Editing a minibinder against an Agreia pratensis endonuclease

The target was a DNA/RNA non-specific endonuclease from Agreia pratensis, possibly just one domain of it. The site lay on strands and adjoining loops near the end of its chain. Every structure and binding effect described here was computed, and none was measured.

Target sequence: MCEGARKTPNADLNKPQPNVTYDVTASSGSHHVFVTDDLVRTVSAQVDDLTLGDAPRSGWIQSQIARLGGLRFEGGHLVSNATAGGRESINIIAMLRDVNRGSGESFGNLESMLREAIRGREGVPPAHVSFEIYPHYPAGGGKVPDFVEVQYSINDGRIIKKAFPNV

The starting design, a 67-residue minibinder: SKREKLEAIDRILREYKGMSHKRLVVEIYRVVKGYAKDMGISFNDLLDMSDEELVRLARRLKERVEQ

Modelled complex:
């Protein structure tokens, strides 16, 4: 399955089915694998070879999902649009603003570090990055994660784990 | 408020045996995030604790809040 066209989100990824694995070919050619649970919540996104890309965003989709969390939340990508993550709801969660874009050890700063590793710089070749993200949801069927776990490796090195509270 | 935090801690201590590890961590974090920033305890630190360590922490937090 491919991400949505430039102007139109993919309907199957924007309204996914429960208990399905979606293998999405991003515009970069990278495979983004999403898993849904019985309440149609994304419980994992996995990318064996995270690549740069400039995927389109949807302010509308992000704002609708942000409303699930309330005032201090925004629509955060599981796989960033700067690494070819799609705009469809399967890839968006309600995330605290300070987690998504905060200073220090925010998820946004982790994303920036990985993006810079993939890009490389003078004297530092582009890195191979694997990336996995696992939103964790409260009991009782809530649709806003209460924390998010990330696992990644750089150049097939040690797997690094980071958790971000979303409460 | 102090009373709301104490009530939340008491609920955790009463109910923790029915919680998963991840649920216990989240419930403790809800109590400590605004109170324990001065304590230097991160969310990742809580995840690395055992349930027994988390329960001991909750009891110590109760004592501190009561002061």
């Amino acid at each position: 399955m491919c991400e949505g066209a430039r102007k139109t989100p993919n309907a199957d990824l924007n309204k996914p089915q429960p208990n399905v694995t979606y293998d999405v070919t991003a515009s970069s050619g990278s495979h983004h694998v999403f898993v849904t649970d019985d309440l149609v919540r994304t419980v994992s996104a996995q990318v064996d070879d995270l690549t740069l890309g400039d995927a389109p965003r949807s302010g509308w989709i992000q704002s609708q999902i942000a409303r699930l969390g309330g005032l201090r939340f925004e629509g955060g990508h599981l796989v960033s649009n700067a690494t070819a993550g799609g705009r469809e709801s399967i890839n968006i969660i309600a995330m605290l603003r300070d987690v998504n874009r905060g200073s220090g050890e925010s998820f946004g700063n982790l994303e920036s570090m990985l993006r810079e590793a993939i890009r490389g710089r003078e004297g530092v070749p582009p890195a191979h990055v694997s990336f996995e993200i696992y939103p964790h949801y409260p009991a009782g069927g809530g649709k806003v994660p209460d924390f998010v776990e990330v696992q990644y490796s750089i150049n097939d090195g040690r797997i690094i784990k980071k958790a971000f509270p979303n409460v | 408020s102090k009373r709301e935090k104490l009530e939340a801690i008491d609920r955790i201590l009463r109910e923790y045996k029915g919680m998963s590890h991840k649920r216990l961590v989240v419930e403790i974090y809800r109590v400590v995030k605004g109170y324990a920033k001065d304590m230097g305890i991160s969310f990742n630190d809580l995840l690395d604790m055992s349930d027994e360590e988390l329960v001991r922490l909750a009891r110590r937090l109760k004592e501190r809040v009561e002061q």

From the binder's second helix, Lys22 lay against the target's His136 and Phe147, and Val26 against Asp146, Phe147 and Val167. Tyr29 covered the target's Pro165 and Val167, while Arg30 touched Val167 and Lys33 hydrogen-bonded to its backbone. From the third helix, Phe43 met the target's Phe147, Ala163 and Pro165, and Asn44 rested on Ala163 and hydrogen-bonded to its backbone.

All edits were to the binder, and each trial was compared with the working design, the best so far.

The first trial changed Arg23 to Gln, Val26 to Leu and Arg30 to His, and predicted binding was reduced. Position 23 still grazed the target's Ala139, and His30 still touched Val167. The longer Leu26 lost Val167, perhaps fitting less well than compact valine, although Phe43 gained the target's Phe164.

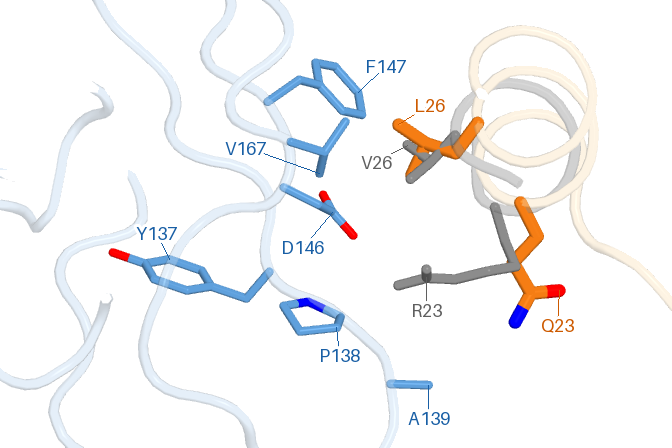
Val26 to Leu and Arg23 to Gln near the target's Ala139, Phe147 and Val167, with old side chains gray, new ones orange and target residues blue. In every panel, a dashed line is a polar contact in that particular model; only those that persist from model to model count as bonds in the text.

Next came Lys22 to Gln, Tyr29 to Met and Lys33 to Arg, which came out far behind in the prediction. The binder could not be placed reliably, so its new contacts were unknown. Losing the ring over the target's Pro165 was one possible cause.

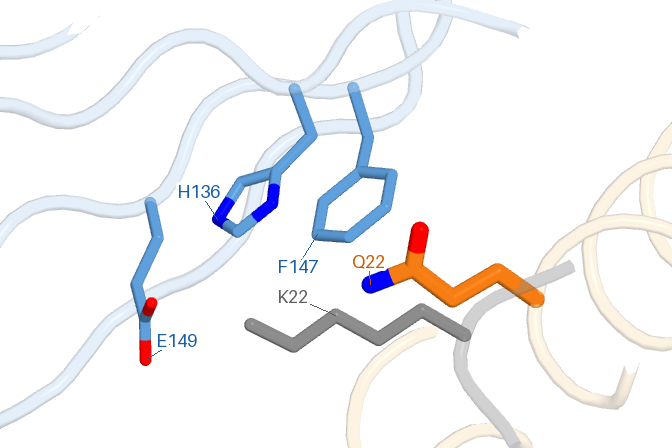
Lys22 to Gln beside the target's His136 and Phe147.

Val26 to Leu, Lys33 to Arg and Leu47 to Ile were together inferior by the score. Arg33 kept the backbone hydrogen bond, Ile47 settled against the target's Phe147 and Ala163, which leucine had only brushed, and Phe43 gained Phe164. But Leu26 again lost the target's Val167, and Lys22 lost His136, possibly outweighing those gains.

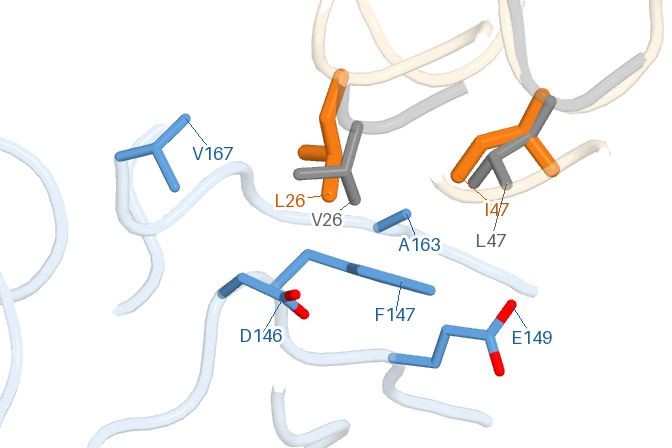
Val26 to Leu and Leu47 to Ile near the target's Phe147, Ala163 and Val167.

Lys22 to Arg, Phe43 to Leu and Asn44 to Lys were predicted to be strongly deleterious. No dependable pose emerged. Leucine lacks the flat face that had spanned the target's Phe147, Ala163 and Pro165, and lysine lacks the short amide that had reached Ala163's backbone.

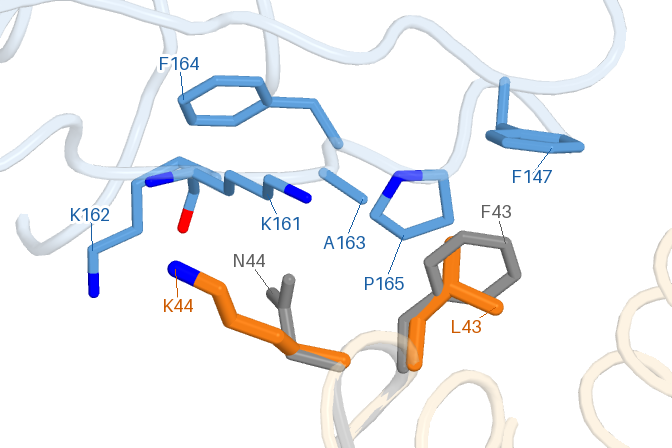
Phe43 to Leu and Asn44 to Lys, overlaid on the earlier pose, near the target's Phe147, Ala163 and Pro165.

With Arg30 to Phe, Lys33 to Arg and Leu47 to Glu, the design was expected to be a much weaker binder. Its placement was uncertain. Arg33 had already proved able to keep its hydrogen bond, so suspicion fell on a rigid ring beside the target's Val167, or a new negative charge near its Glu149.

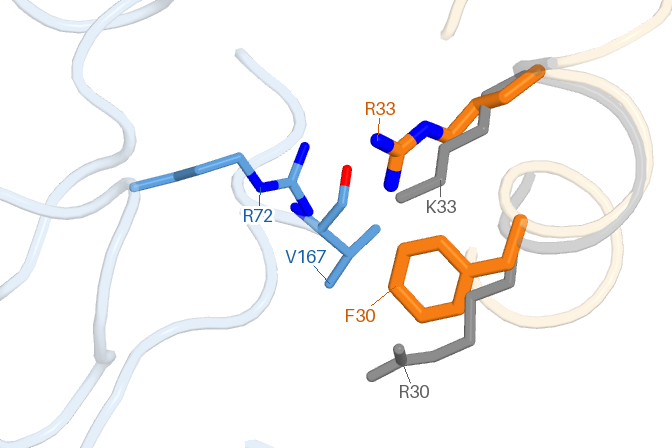
Arg30 to Phe and Lys33 to Arg, overlaid on the earlier pose, near the target's Arg72 and Val167.

The trial of Tyr29 to Phe, Arg30 to Tyr and Asn44 to Trp was far inferior by the score. The model found no convincing arrangement. Phe29 dropped only a hydroxyl, but the other edits brought large rings that may have crowded the target's Val167 and Ala163.

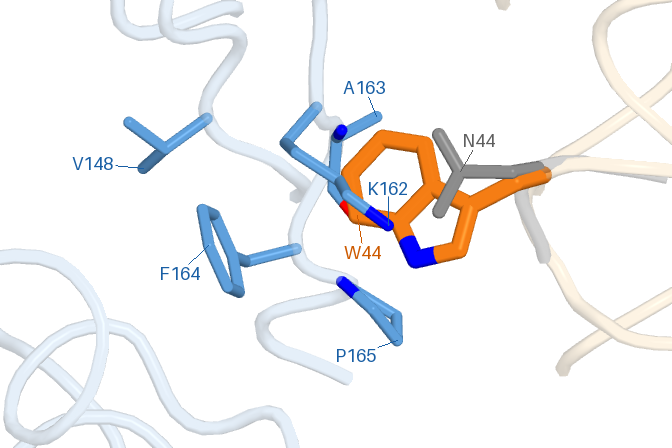
Asn44 to Trp, overlaid on the earlier pose, beside the target's Lys162, Ala163 and Phe164.

After Arg23 to Phe, Arg30 to Ile and Lys33 to Tyr, predicted binding was greatly reduced. The binder had no trustworthy position. Three flexible, positive side chains had become largely hydrophobic, and tyrosine may have been unable to replace lysine's bond to the backbone of the target's Val167.

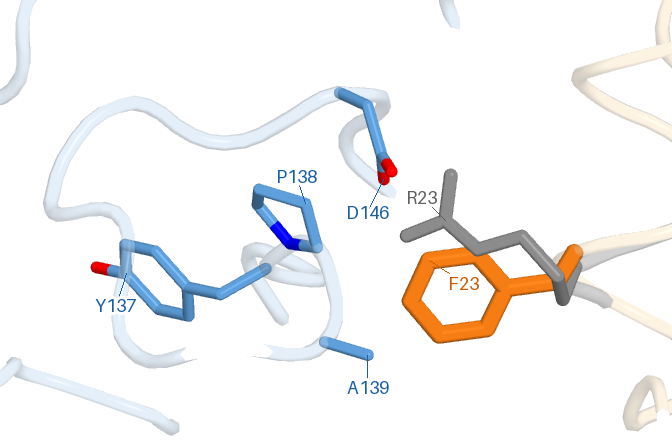
Arg23 to Phe, overlaid on the earlier pose, near the target's Ala139 and Asp146.

Arg23 to Gln, Lys33 to His and Leu47 to Tyr came out behind in the prediction. Gln23 still skimmed the target's Ala139. Tyr47 met its Phe147, Glu149 and Ala163, hydrogen-bonding to Glu149, and Phe43 gained Phe164. The shorter His33, however, lost the bond to the target's Val167, which may have mattered more.

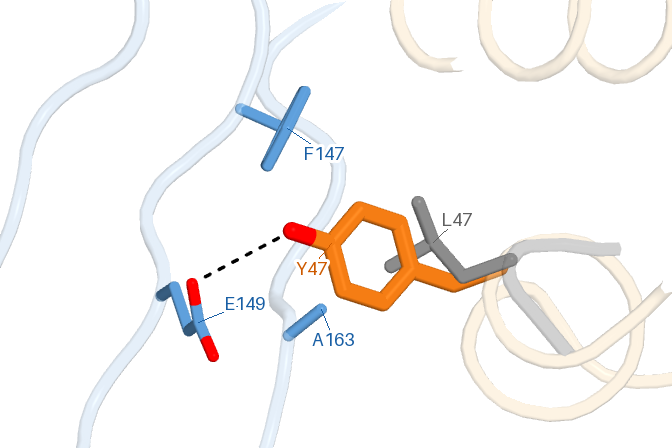
Leu47 to Tyr beside the target's Phe147, Glu149 and Ala163.

Lys22 to Arg, Phe43 to Met and Leu47 to Glu gave what was expected to be a far weaker binder. Its pose was unresolved. Methionine is hydrophobic but flexible, and probably a poor substitute for a ring against the target's Phe147 and Pro165, while Glu47 brought a charge to the same patch.

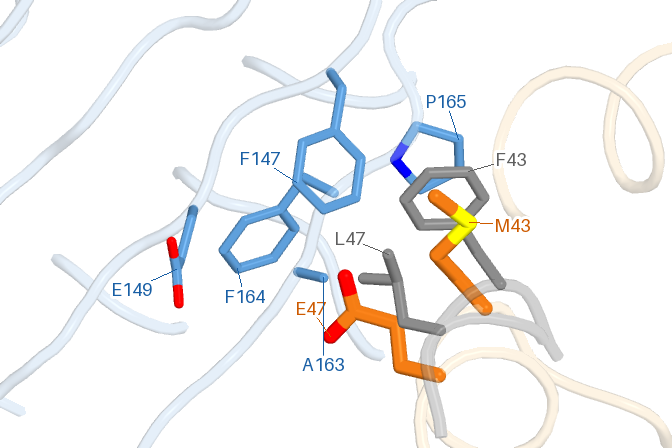
Phe43 to Met and Leu47 to Glu near the target's Phe147, Glu149 and Pro165.

For Arg23 to Val, Tyr29 to Phe and Phe43 to Leu, the predicted effect was severely deleterious. No reliable contacts could be read. Although the edits looked mild, they trimmed both side chains that had lain against the target's Pro165.

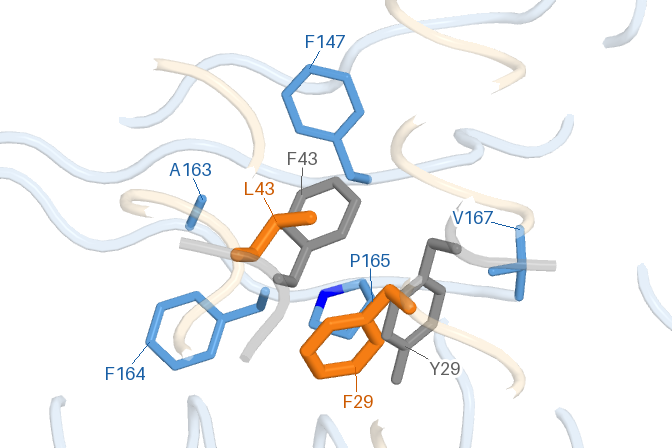
Phe43 to Leu and Tyr29 to Phe around the target's Phe147, Pro165 and Val167.

The combination of Val26 to Leu, Tyr29 to Met and Asn44 to Tyr fell far behind in the prediction. The complex was too uncertain to interpret. Leu26 had kept a pose in earlier trials, which suggested added harm from removing the ring at 29 or putting one beside the target's Ala163.

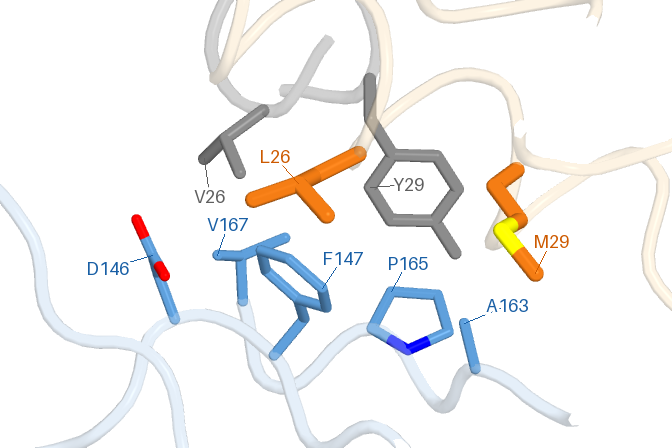
Val26 to Leu and Tyr29 to Met near the target's Phe147, Pro165 and Val167.

Lys22 to Gln, Phe43 to Gln and Asn44 to Gln sharply reduced predicted binding. The binder found no clear seat. A polar amide at 43 would be a poor partner for the target's nonpolar Phe147, Ala163 and Pro165, though the three edits could not be separated.

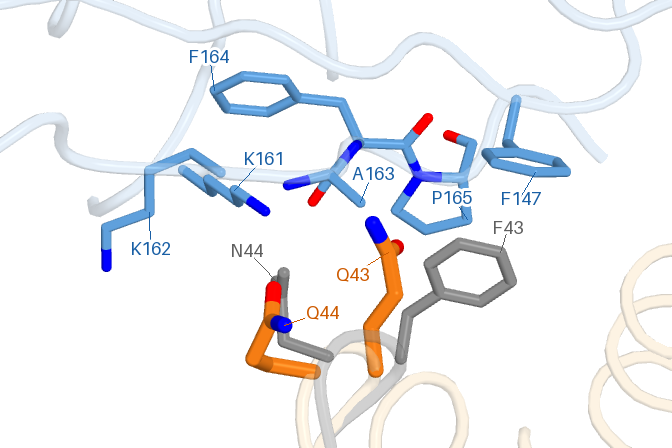
Phe43 to Gln and Asn44 to Gln, overlaid on the earlier pose, near the target's Phe147, Ala163 and Pro165.

Val26 to Tyr, Phe43 to Met and Asn44 to Val made a design much inferior by the score. Its placement was again doubtful. Tyrosine may have been too large between the target's Asp146, Phe147 and Val167, and a valine side chain cannot hydrogen-bond to Ala163.

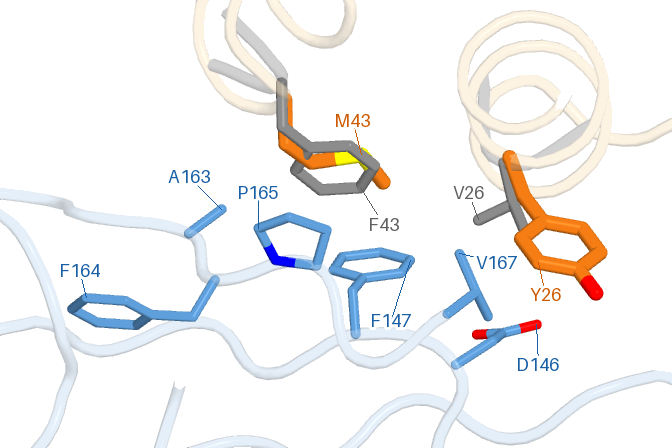
Val26 to Tyr and Phe43 to Met, overlaid on the earlier pose, near the target's Asp146, Phe147 and Pro165.

Lys22 to Met, Arg23 to Leu and Arg30 to Leu were predicted to be highly deleterious. No credible pose remained to explain why. Trading three charges for hydrophobic side chains evidently did not suit these positions as a set.

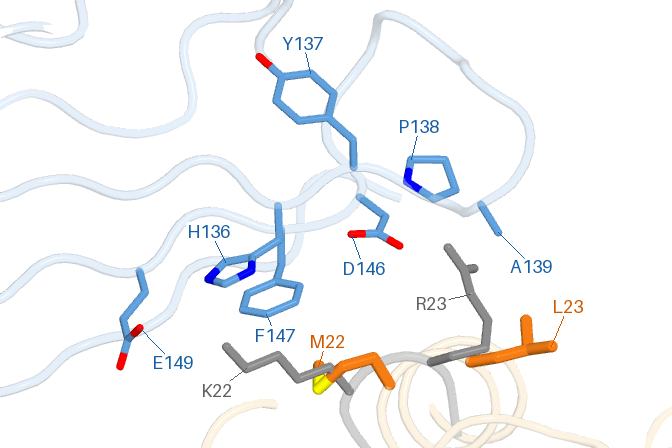
Lys22 to Met and Arg23 to Leu near the target's His136, Ala139 and Phe147.

With Leu6 to Ile, Arg23 to Glu and Ala36 to Leu, predicted binding was improved. The contacts did not explain it: position 6, in the first helix, and position 36, in the second, stayed clear of the target, and Glu23 only grazed its Ala139, as arginine had. The binder's own packing or charge balance may have benefited. All three edits entered the working design.

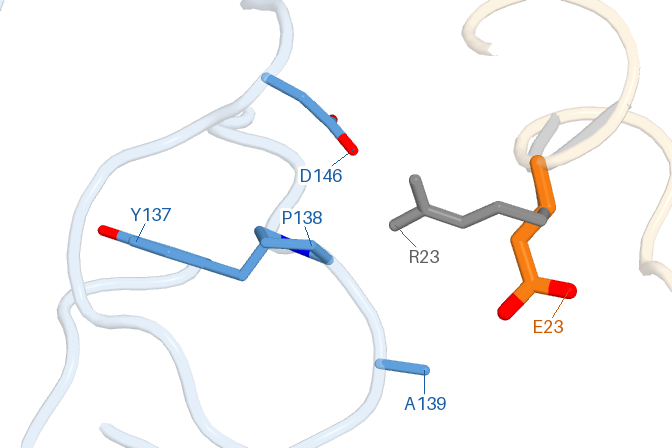
Arg23 to Glu near the target's Ala139 and Asp146.

Lys22 to Pro, Tyr29 to Trp and Val32 to Ala came out ahead in the prediction. Pro22 kept the contacts with the target's His136 and Phe147, and its rigid ring may have steadied the start of the helix. Trp29 lost the target's Val167 but kept Pro165, where a broad aromatic face could stack well. Position 32 remained off the interface. All three were carried forward, with no way to divide the credit.

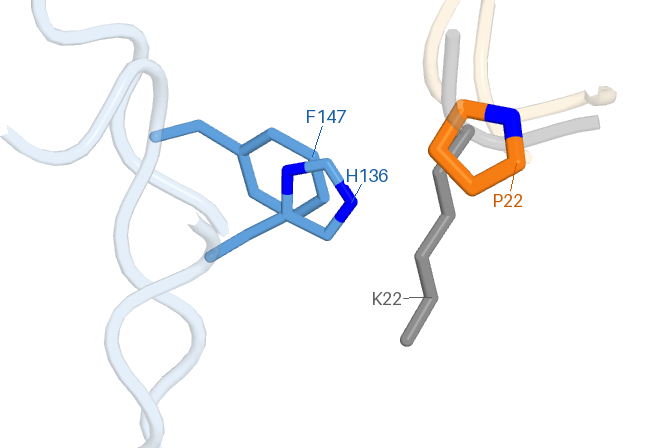
Lys22 to Pro beside the target's His136 and Phe147.

Pro22 to Leu, Val26 to Ser and Arg30 to Leu were expected to yield a much weaker binder. The pose became unreliable. Small, polar serine may have given up valine's hydrophobic fit against the target's Phe147 and Val167, while the edit at 22 removed proline's rigidity.

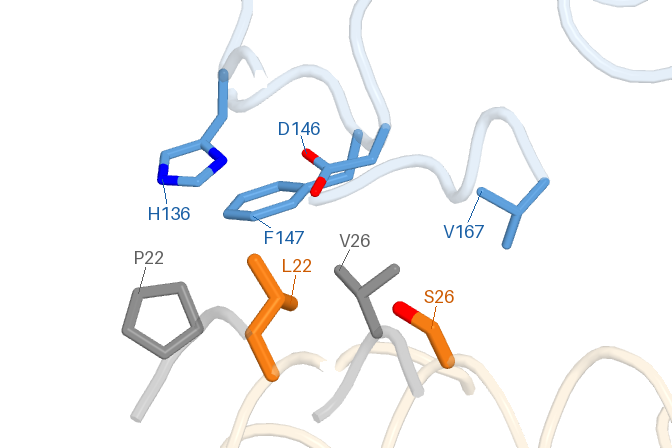
Pro22 to Leu and Val26 to Ser near the target's His136, Phe147 and Val167.

Arg30 to Glu, Lys33 to Ala and Asn44 to Gln were far inferior by the score. Glu30 still touched the target's Val167, but Ala33 could not bond to that residue's backbone. Gln44 kept the hydrogen bond to the target's Ala163 without nestling against it. Those losses, or the charge reversal at 30, could have been responsible.

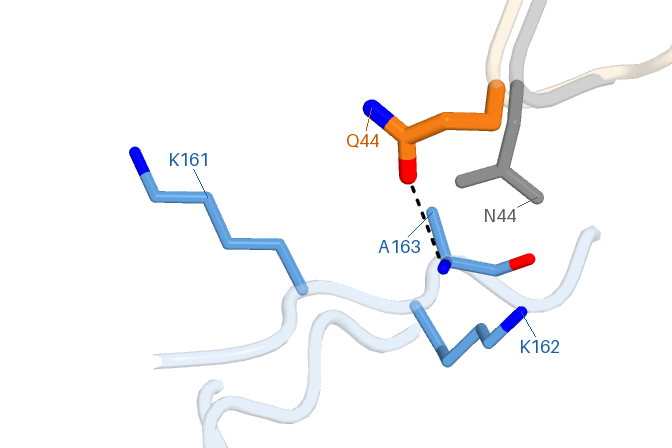
Asn44 to Gln beside the target's Lys162 and Ala163.

Phe43 to Asn, Asn44 to Glu and Leu47 to Lys greatly reduced predicted binding. The binder could not be positioned with any certainty. Polar and charged groups had replaced the hydrophobic pair near the target's Phe147, and glutamate, unlike asparagine, cannot normally donate a hydrogen bond.

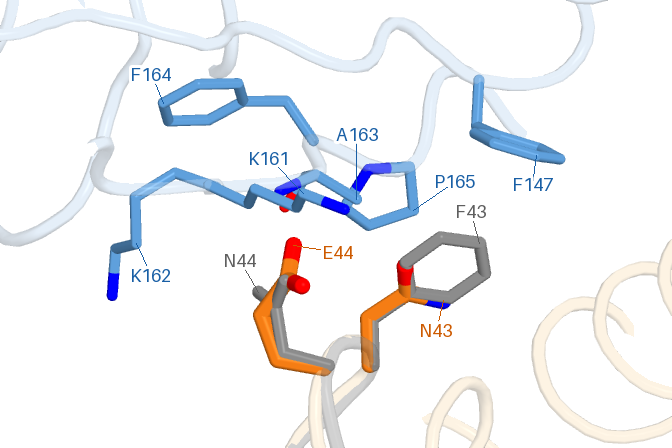
Asn44 to Glu and Phe43 to Asn, overlaid on the earlier pose, near the target's Phe147, Ala163 and Pro165.

The best design overall carried Leu6 to Ile, Lys22 to Pro, Arg23 to Glu, Tyr29 to Trp, Val32 to Ala and Ala36 to Leu. It came out far ahead of the start in the prediction, with a confidently modelled interface.

Final sequence: SKREKIEAIDRILREYKGMSHPELVVEIWRVAKGYLKDMGISFNDLLDMSDEELVRLARRLKERVEQ

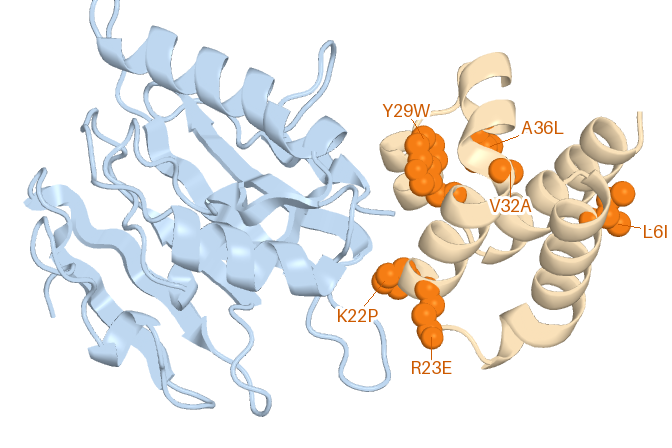
The whole final complex, with the target pale blue, the binder pale orange and the side chains that differ from the start as orange spheres.

Since edits always came in threes, the lessons for single positions were inferences. The predictions favored covering the target's Phe147, Ala163 and Pro165 with phenylalanine at binder position 43, with compact valine at 26 reaching Val167 and a large aromatic at 29 over Pro165. They favored proline at 22 against His136 and Phe147, arginine at 30 beside Val167, and hydrogen bonds from Lys33 and Asn44 to the target's backbone at Val167 and Ala163.

The predictions argued against removing the rings at 29 or 43, resizing Val26, shortening Lys33, placing bulky rings at 30 or 44, or charging position 47. Extra contacts from 47 did not rescue designs that lost others, and the favored designs preserved the whole set of anchoring positions.